# Exploring a minibinder's interface with a cupin domain

Our target was a cupin type-2 domain-containing protein from Chloroflexota, or possibly one domain of it. The binding site spanned a patch of beta strands and the surrounding loops, including a glycine-rich stretch at the C-terminal end.

The target sequence: MLSAQHKYSDEYRPLPAGLCWAQTETKEIEMRTTNLMENLEFHDGHPYAQPLYVDENGRVIRFMLKPGQMIAEHNAPSSPFYAVIIKGRGMFAGADGVEHEFGPRDILIFDKGENHTVRALDEPLIFAGFLHGVEGTRPDKIGGLLGDE

The starting minibinder, 83 residues long: SKKAIYYLIESLMESAAKLNKKGIITKKEAIDKVYDLMDSFKNYLDENGDDDDDDDKEEGQLLYSELYEKFYDVQAEISYNNQ

Structure prediction before any mutation:
């Protein structure tokens, strides 16, 4: 580690104590990953909103609906809701209650408190949804499919 | 009151996650129960709402939407218990 001091121009730098020690004192944080088209799980009696990761900062959720399944009108009172469609097509409505059809690679953004509905059309609908965390009211516990033990 | 029923539903959802953690019910049974509870609360609100009272309708919609926040947390616990 130390011999670099002898040979280099001034751009190399002994790392600030925090930076140098970060690689020896702290455990490296690893990226959590999953593929949204792998290990799909559908339920006959209802849609399935599968939390992939939940903590104090937010929620990452995979939604899997069989053809014709619906999510009744509701909103996220504490966060906007961001959705991206991965596969299939669905009818989505926002605050005005007017359904529009969306499909793969469409992004939908619902404001905080904006009522919305979802209805899968004639093929399975898979989309990802994202919510912010809420200060002071969120569980401290990390959870979901990708959560730590 | 609507709030009283809300807290009962919330408690039953937490119980489903606990029973699943103990191995008394399966992952599928716990998930199905949590969705049944969401449906039960929706039905309660529909049957006990006053369509002519805007404040009552707003209260019901808010409580149903707040239940969705708890629903995501309970589902996360169930998913974690069964990974």
């Amino acid at each position: 580690m130390l011999s670099a001091q002898h040979k280099y121009s001034d751009e190399y730098r002994p790392l600030p104590a925090g930076l140098c020690w970060a690689q020896t004192e702290t455990k490296e944080i690893e990226m959590r990953t999953t593929n949204l088209m792998e290990n799909l799980e559908f339920h006959d009696g209802h849609p399935y909103a599968q939390p992939l990761y939940v903590d104090e900062n937010g929620r990452v959720i995979r939604f899997m609906l069989k053809p014709g399944q619906m999510i009744a009108e509701h909103n996220a009172p504490s966060s906007p809701f961001y959705a991206v469609i991965i596969k299939g097509r669905g009818m989505f409505a926002g605050a005005d209650g007017v359904e529009h059809e969306f499909g793969p690679r469409d992004i939908l953004i619902f404001d905080k408190g904006e009522n919305h509905t979802v209805r899968a059309l004639d093929e399975p609908l898979i989309f990802a949804g994202f919510l912010h965390g809420v200060e002071g009211t969120r569980p401290d516990k990390i959870g979901g499919l990708l959560g730590d033990e | 009151s609507k709030k009283a029923i809300y807290y009962l539903i919330e408690s039953l959802m937490e119980s489903a996650a606990k029973l699943n953690k103990k191995g008394i019910i399966t992952k599928k049974e716990a998930i199905d129960k949590v969705y049944d509870l969401m449906d039960s609360f929706k039905n309660y609100l529909d049957e006990n709402g006053d369509d002519d009272d805007d404040d009552d309708k707003e209260e019901g919609q808010l409580l149903y939407s707040e239940l969705y926040e708890k629903f995501y947390d309970v589902q996360a616990e169930i998913s974690y218990n069964n990974q």

The binder faced this site mainly with its second and third helices. All the structures and outcomes here came from computational prediction and assessment of the interface, and none was measured. Each mutant was compared with its parent sequence, meaning the best design up to that point.

## 1. Q61K

We began with Q61K, in the binder's third helix, and the predicted effect was positive. The glutamine had formed a hydrogen bond with target N115, whereas the lysine found no lasting partner on the target. The contacts therefore did not explain the gain. This mutant became the parent sequence.

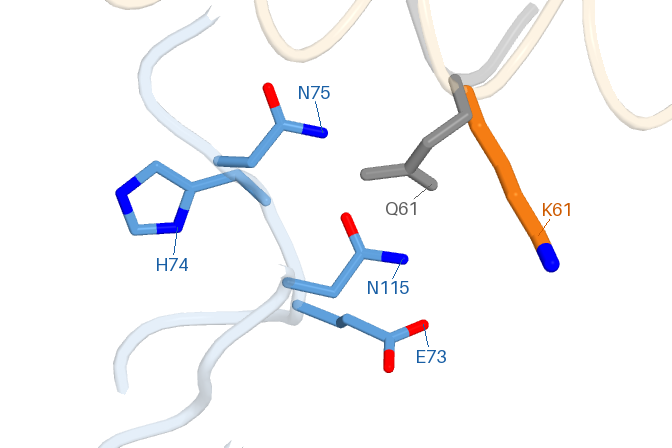
Q61K beside target E73, H74, N75 and N115, with the old side chain in gray, the new one in orange and target residues in blue. The close-ups each come from a single predicted structure, whose polar contacts are dashed; the description keeps to bonds found in a majority of the models.

## 2. Y80K

Y80K, near the end of that helix, ranked far lower and was dropped. The tyrosine had lain against target G147, D148 and E149, hydrogen bonding to the backbone of D148 and E149. Lysine touched only E149, and a new salt bridge from binder E14 to target K141 did not compensate. A broad ring probably supported this loop better than a flexible chain, even one with a complementary charge.

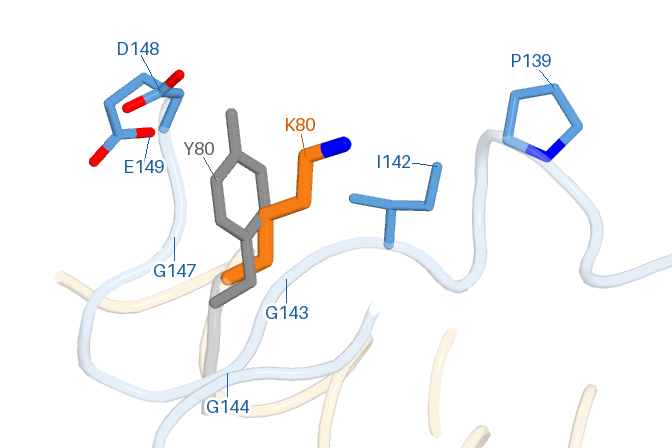
Y80K with the target's C-terminal stretch, including G147, D148 and E149.

## 3. D73K

Reversing a third-helix charge with D73K brought a large predicted loss, so the parent sequence stayed. The aspartate had made a salt bridge with target R59. The mutant could not be placed reliably, leaving its contacts unknown, but repulsion between lysine and arginine was a plausible cause.

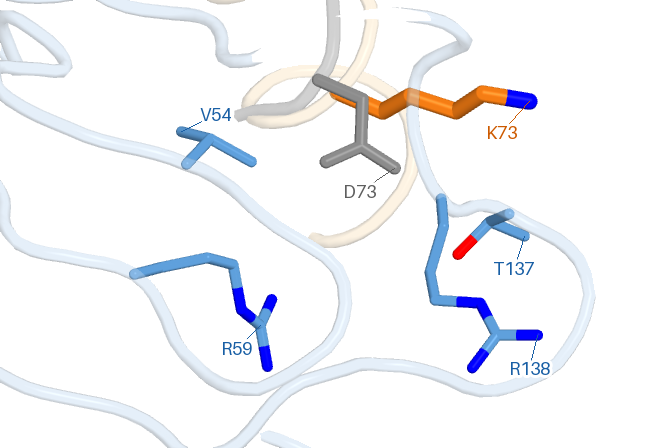
D73K with target V54, R59, T137 and R138.

## 4. Y35L and A76S

Pairing Y35L in the second helix with A76S in the third gave a mutant expected to be a much weaker binder. Y35 had rested against target H46, P47 and Y48 and hydrogen bonded to the backbone of P47 and A49. Leucine, lacking a hydroxyl, simply touched H43 and Y48.

Meanwhile, binder A76 had nestled against target P51, V54 and G143, with a backbone-to-backbone hydrogen bond to G144. Serine retained only the G143 contact. Either change could have done the damage, and neither was kept.

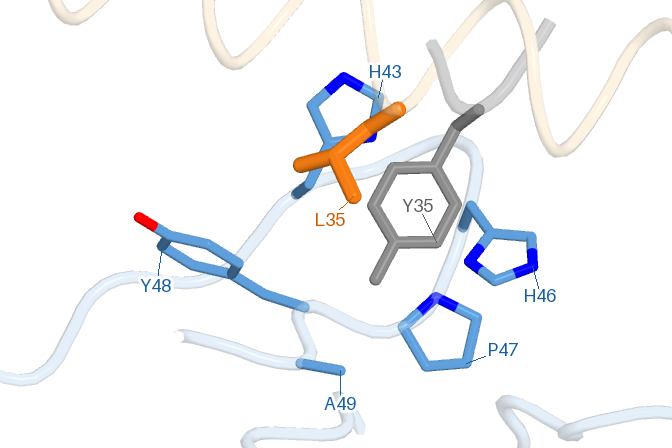
Y35L with target H43, H46, P47, Y48 and A49.

## 5. S79E

S79E, late in the third helix, produced a predicted gain. Serine had merely touched target G144. Glutamate kept that contact, lay against Q50 and hydrogen bonded to Y48 and Q50, suggesting that its extra reach suited this polar patch. Binder K27 also gained a hydrogen bond to target Y48, as did binder Q75 to the backbone of target A49. The change joined Q61K in the parent sequence.

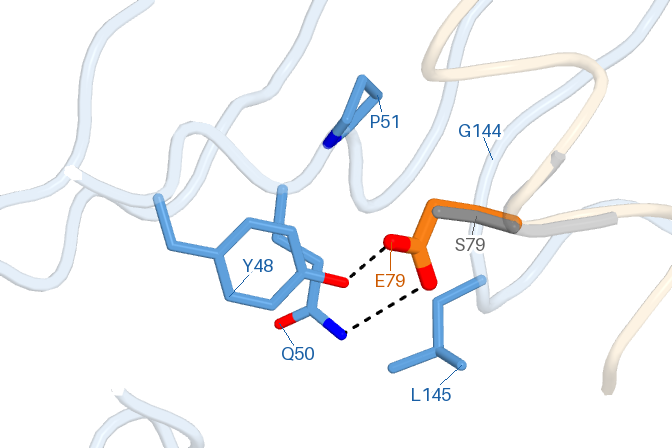
S79E with target Y48, Q50, P51, G144 and L145.

## 6. K42E and Q83F

With K42E in the second helix and Q83F at the binder's tip, the next mutant was far less likely to bind, by the model. Position 42 only grazed target A72 in either form. Binder Q83, however, had hydrogen bonded to the backbone of target L145 and G147, and phenylalanine made no persistent contact. That pointed toward Q83F, though the changes were never separated. Both were discarded.

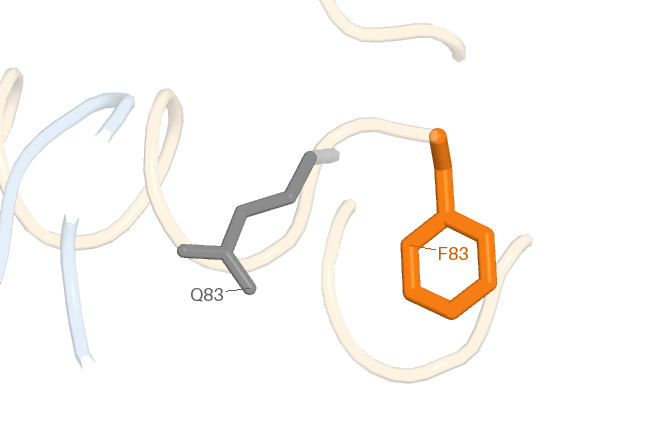
Q83F, with the old binder laid onto the new pose and no target residue near enough to draw.

## 7. E77I

The third-helix change E77I ranked lower and was set aside. Glutamate had held no consistent contact with the target in this parent, while isoleucine met target L146. So here we had a new hydrophobic contact and still a predicted loss, which the contacts left unexplained.

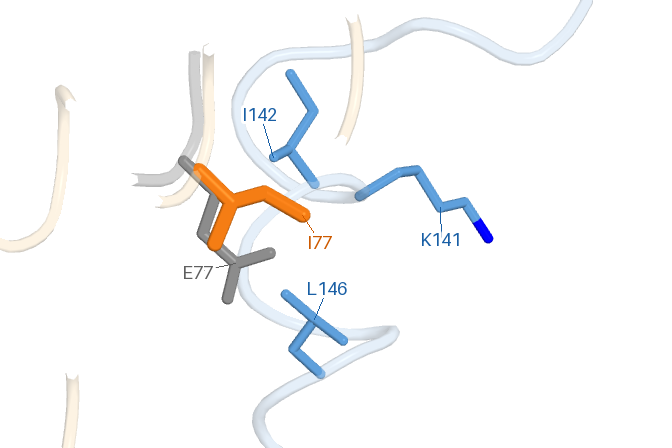
E77I with target K141, I142 and L146.

## 8. Q75N

Shortening a third-helix side chain with Q75N left the ranking about level. Both residues hydrogen bonded to the backbone of target A49 and leaned on P51, so the shorter amide apparently did the same job. The parent sequence kept its glutamine.

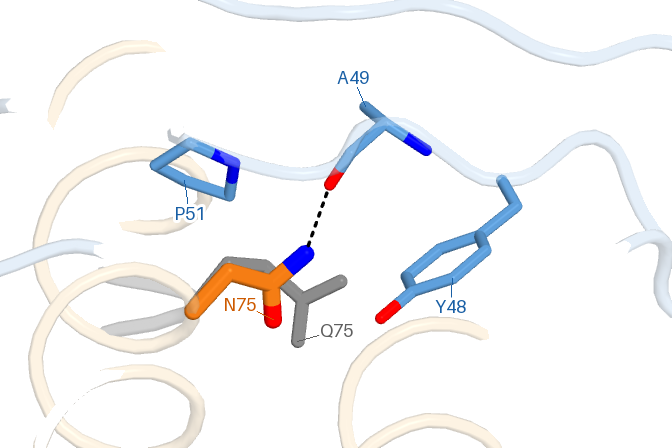
Q75N with target Y48, A49 and P51.

## 9. I31V

For I31V, in the second helix, the predicted effect was roughly neutral. Valine sat against target H43 and Y48 just as isoleucine had, which suggested that a slightly smaller branched side chain could cover this surface. The change was not carried forward.

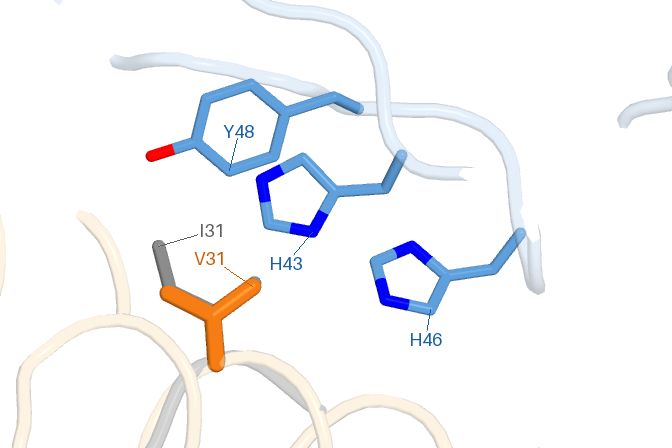
I31V with target H43, H46 and Y48.

## 10. A76V

Back on the third helix, A76V caused a large predicted loss and was rejected. Valine still touched target P51, V54 and G143, but the backbone hydrogen bond to G144 disappeared. Farther away, binder L62 lost target P77, and binder E69 traded its hydrogen bonds with target S78 for a salt bridge with R59. The branched side chain may have disturbed how the whole helix sat.

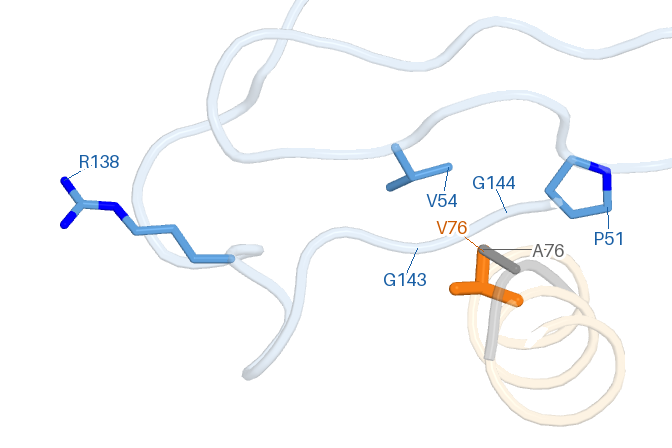
A76V with target P51, V54, R138, G143 and G144.

## 11. I31A and Y64L

The mutant combining I31A and Y64L, on the second and third helices, ranked far lower. Alanine gave up isoleucine's close fit against target H43 and Y48, only brushing H43 and H46. Leucine lost tyrosine's contact with target H74 and scarcely reached E73. Both patches thinned at once, so we could not divide the blame, and neither change was retained.

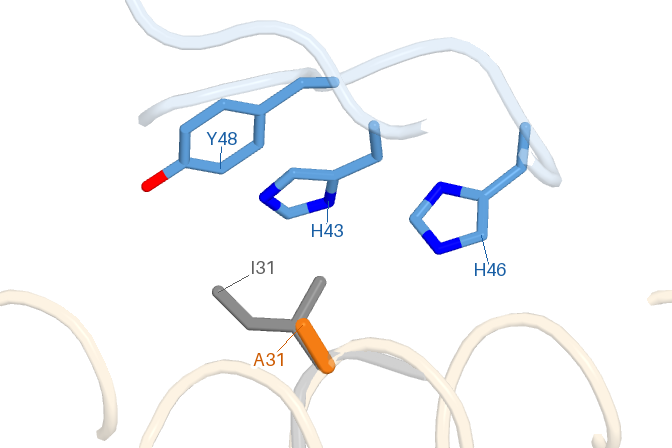
I31A with target H43, H46 and Y48.

## 12. E79Y

E79Y had a strongly negative predicted effect, and glutamate stayed. Tyrosine kept the hydrogen bond to target Y48 and added contacts with P51 and L145, but lost the hydrogen bond to Q50. On the second helix, binder K27, I31 and D32 lost interactions with target Y48, H43 and H46, respectively. Perhaps accommodating the bulky ring loosened that neighboring helix.

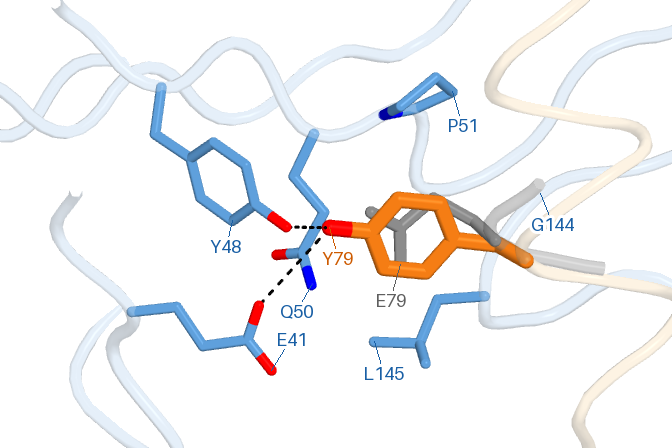
E79Y with target E41, Y48, Q50, P51, G144 and L145.

## 13. E79L

At the same position, E79L was expected to give a weaker binder and was not adopted. Leucine touched only target P51, without glutamate's hydrogen bonds to Y48 and Q50, and binder K27 lost its salt bridge with target E41. Taken together, serine, tyrosine and leucine suggested that this spot favored a side chain able to hydrogen bond to both Y48 and Q50.

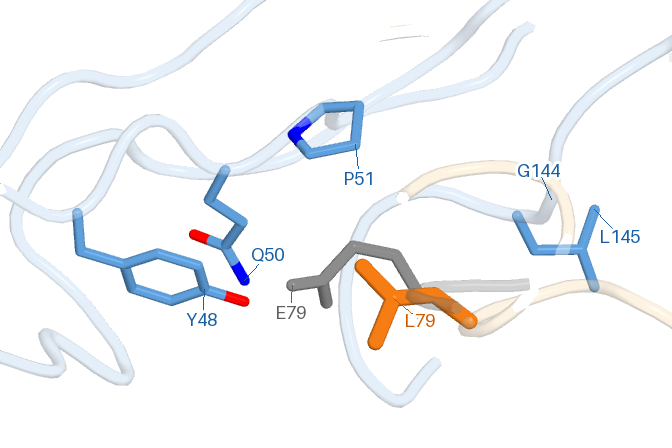
E79L with target Y48, Q50, P51, G144 and L145.

## 14. Y68R

Y68R, in the middle of the third helix, made binding less likely, by the model. Arginine lay against target H74, as tyrosine had. Next door, binder E69 exchanged its hydrogen bonds to target S78 for a salt bridge with R59, though the cost of that exchange was unclear. The parent sequence stood.

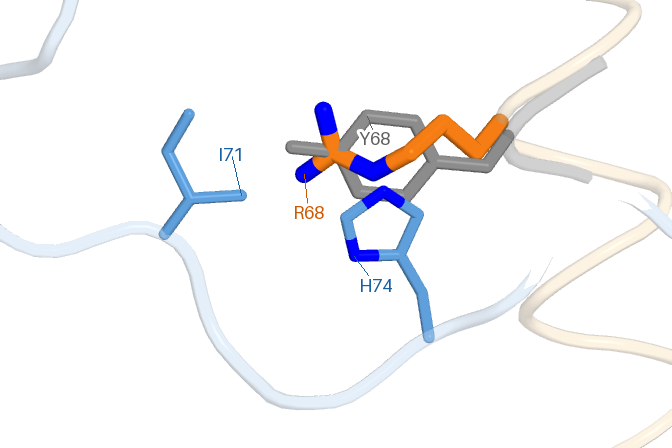
Y68R with target I71 and H74.

## 15. Y68H

Y68H ranked lower and was likewise left behind. Histidine preserved the contact with target H74, so the contacts offered no clear explanation. Since neither arginine nor histidine matched tyrosine, its larger aromatic face may have fitted the target's histidine ring better.

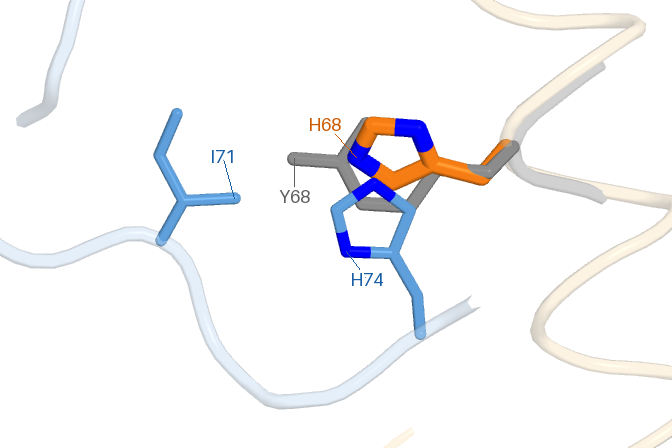
Y68H with target I71 and H74.

## 16. F71Y and Q75N

F71Y and Q75N, a turn apart on the third helix, together yielded a predicted gain, and both entered the parent sequence. Tyrosine kept phenylalanine's contact with target A49 and added a hydrogen bond to its backbone, while asparagine preserved glutamine's interactions with A49 and P51. Binder D32, Y68 and Y72 gained contacts with target H43, I71 and A49, respectively, although binder Y35 lost its hydrogen bonds to the target backbone.

Because Q75N alone had been about neutral, the new hydroxyl was the likelier source of the gain, possibly with help from the shorter amide.

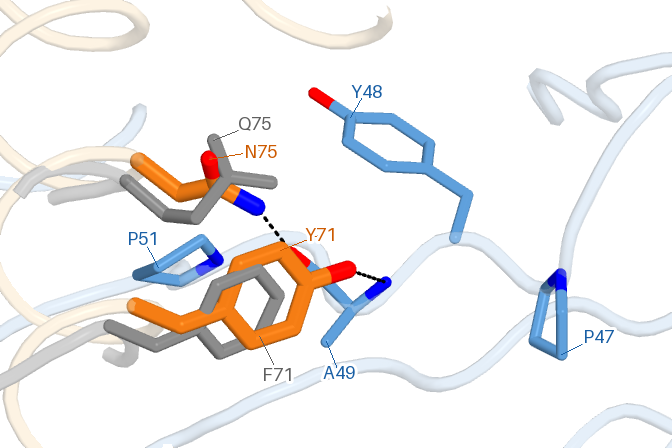
F71Y and Q75N with target P47, Y48, A49 and P51.

## 17. A76K

The predicted effect of A76K was negative, so alanine remained. Lysine kept the contacts with target P51, V54 and G143 but, like serine and valine before it, lacked the backbone hydrogen bond to G144. Binder Y72 also lost target L131, and binder Y80 lost target G147 and D148. Alanine's small size probably let the two backbones approach closely.

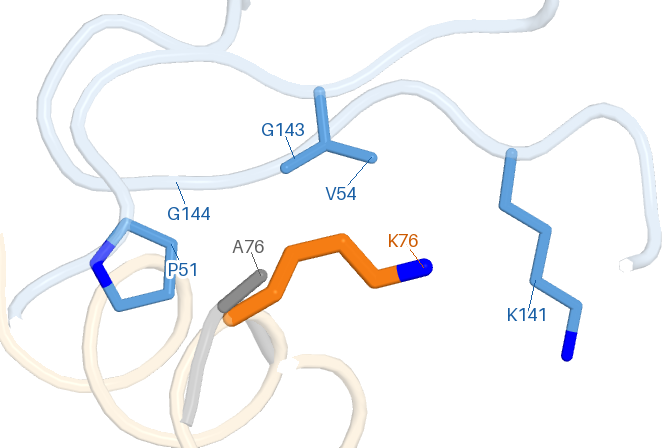
A76K with target P51, V54, K141, G143 and G144.

## What the predictions favored

The best design carried Q61K, F71Y, Q75N and S79E. It ranked far higher than the starting design, and its interface was predicted with confidence.

The final sequence: SKKAIYYLIESLMESAAKLNKKGIITKKEAIDKVYDLMDSFKNYLDENGDDDDDDDKEEGKLLYSELYEKYYDVNAEIEYNNQ

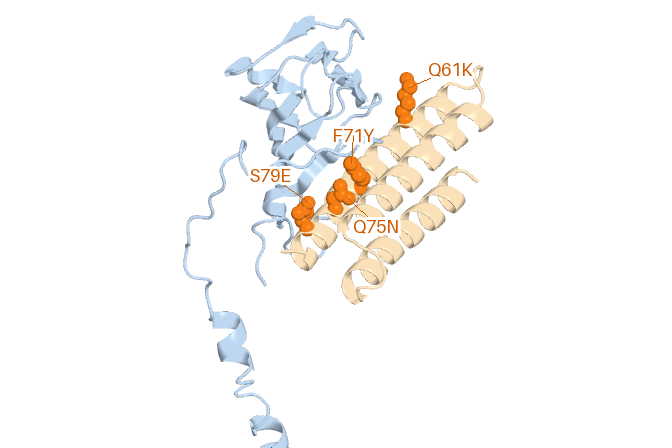
The whole final complex, with the target in pale blue, the binder in pale orange and side chains that differ from the start as orange spheres.

So what did this target want? In the predictions, the binder's third helix carried most of the interface. Its Y72, never varied, lay across target A49, R59, I61, F63 and L131. Around it, the predictions favored aspartate at 73 facing target R59, alanine at 76 beside the glycine-rich loop, and glutamate at 79 reaching target Y48 and Q50. They favored tyrosines at 68, 71 and 80, against target H74, A49 and the C-terminal loop, respectively. Either amide served at 75, and lysine outranked glutamine at 61 for no evident reason. On the second helix, isoleucine or valine suited position 31.

The predictions argued against a positive charge at 73, anything larger than alanine at 76, isoleucine at 77, and leucine or tyrosine at 79. Less certainly, since these changes came in pairs, they discouraged alanine at 31 and replacing binder Y35, Y64 or Q83. Overall, they favored broad aromatic contacts, well-placed polar groups and room for the backbones to meet.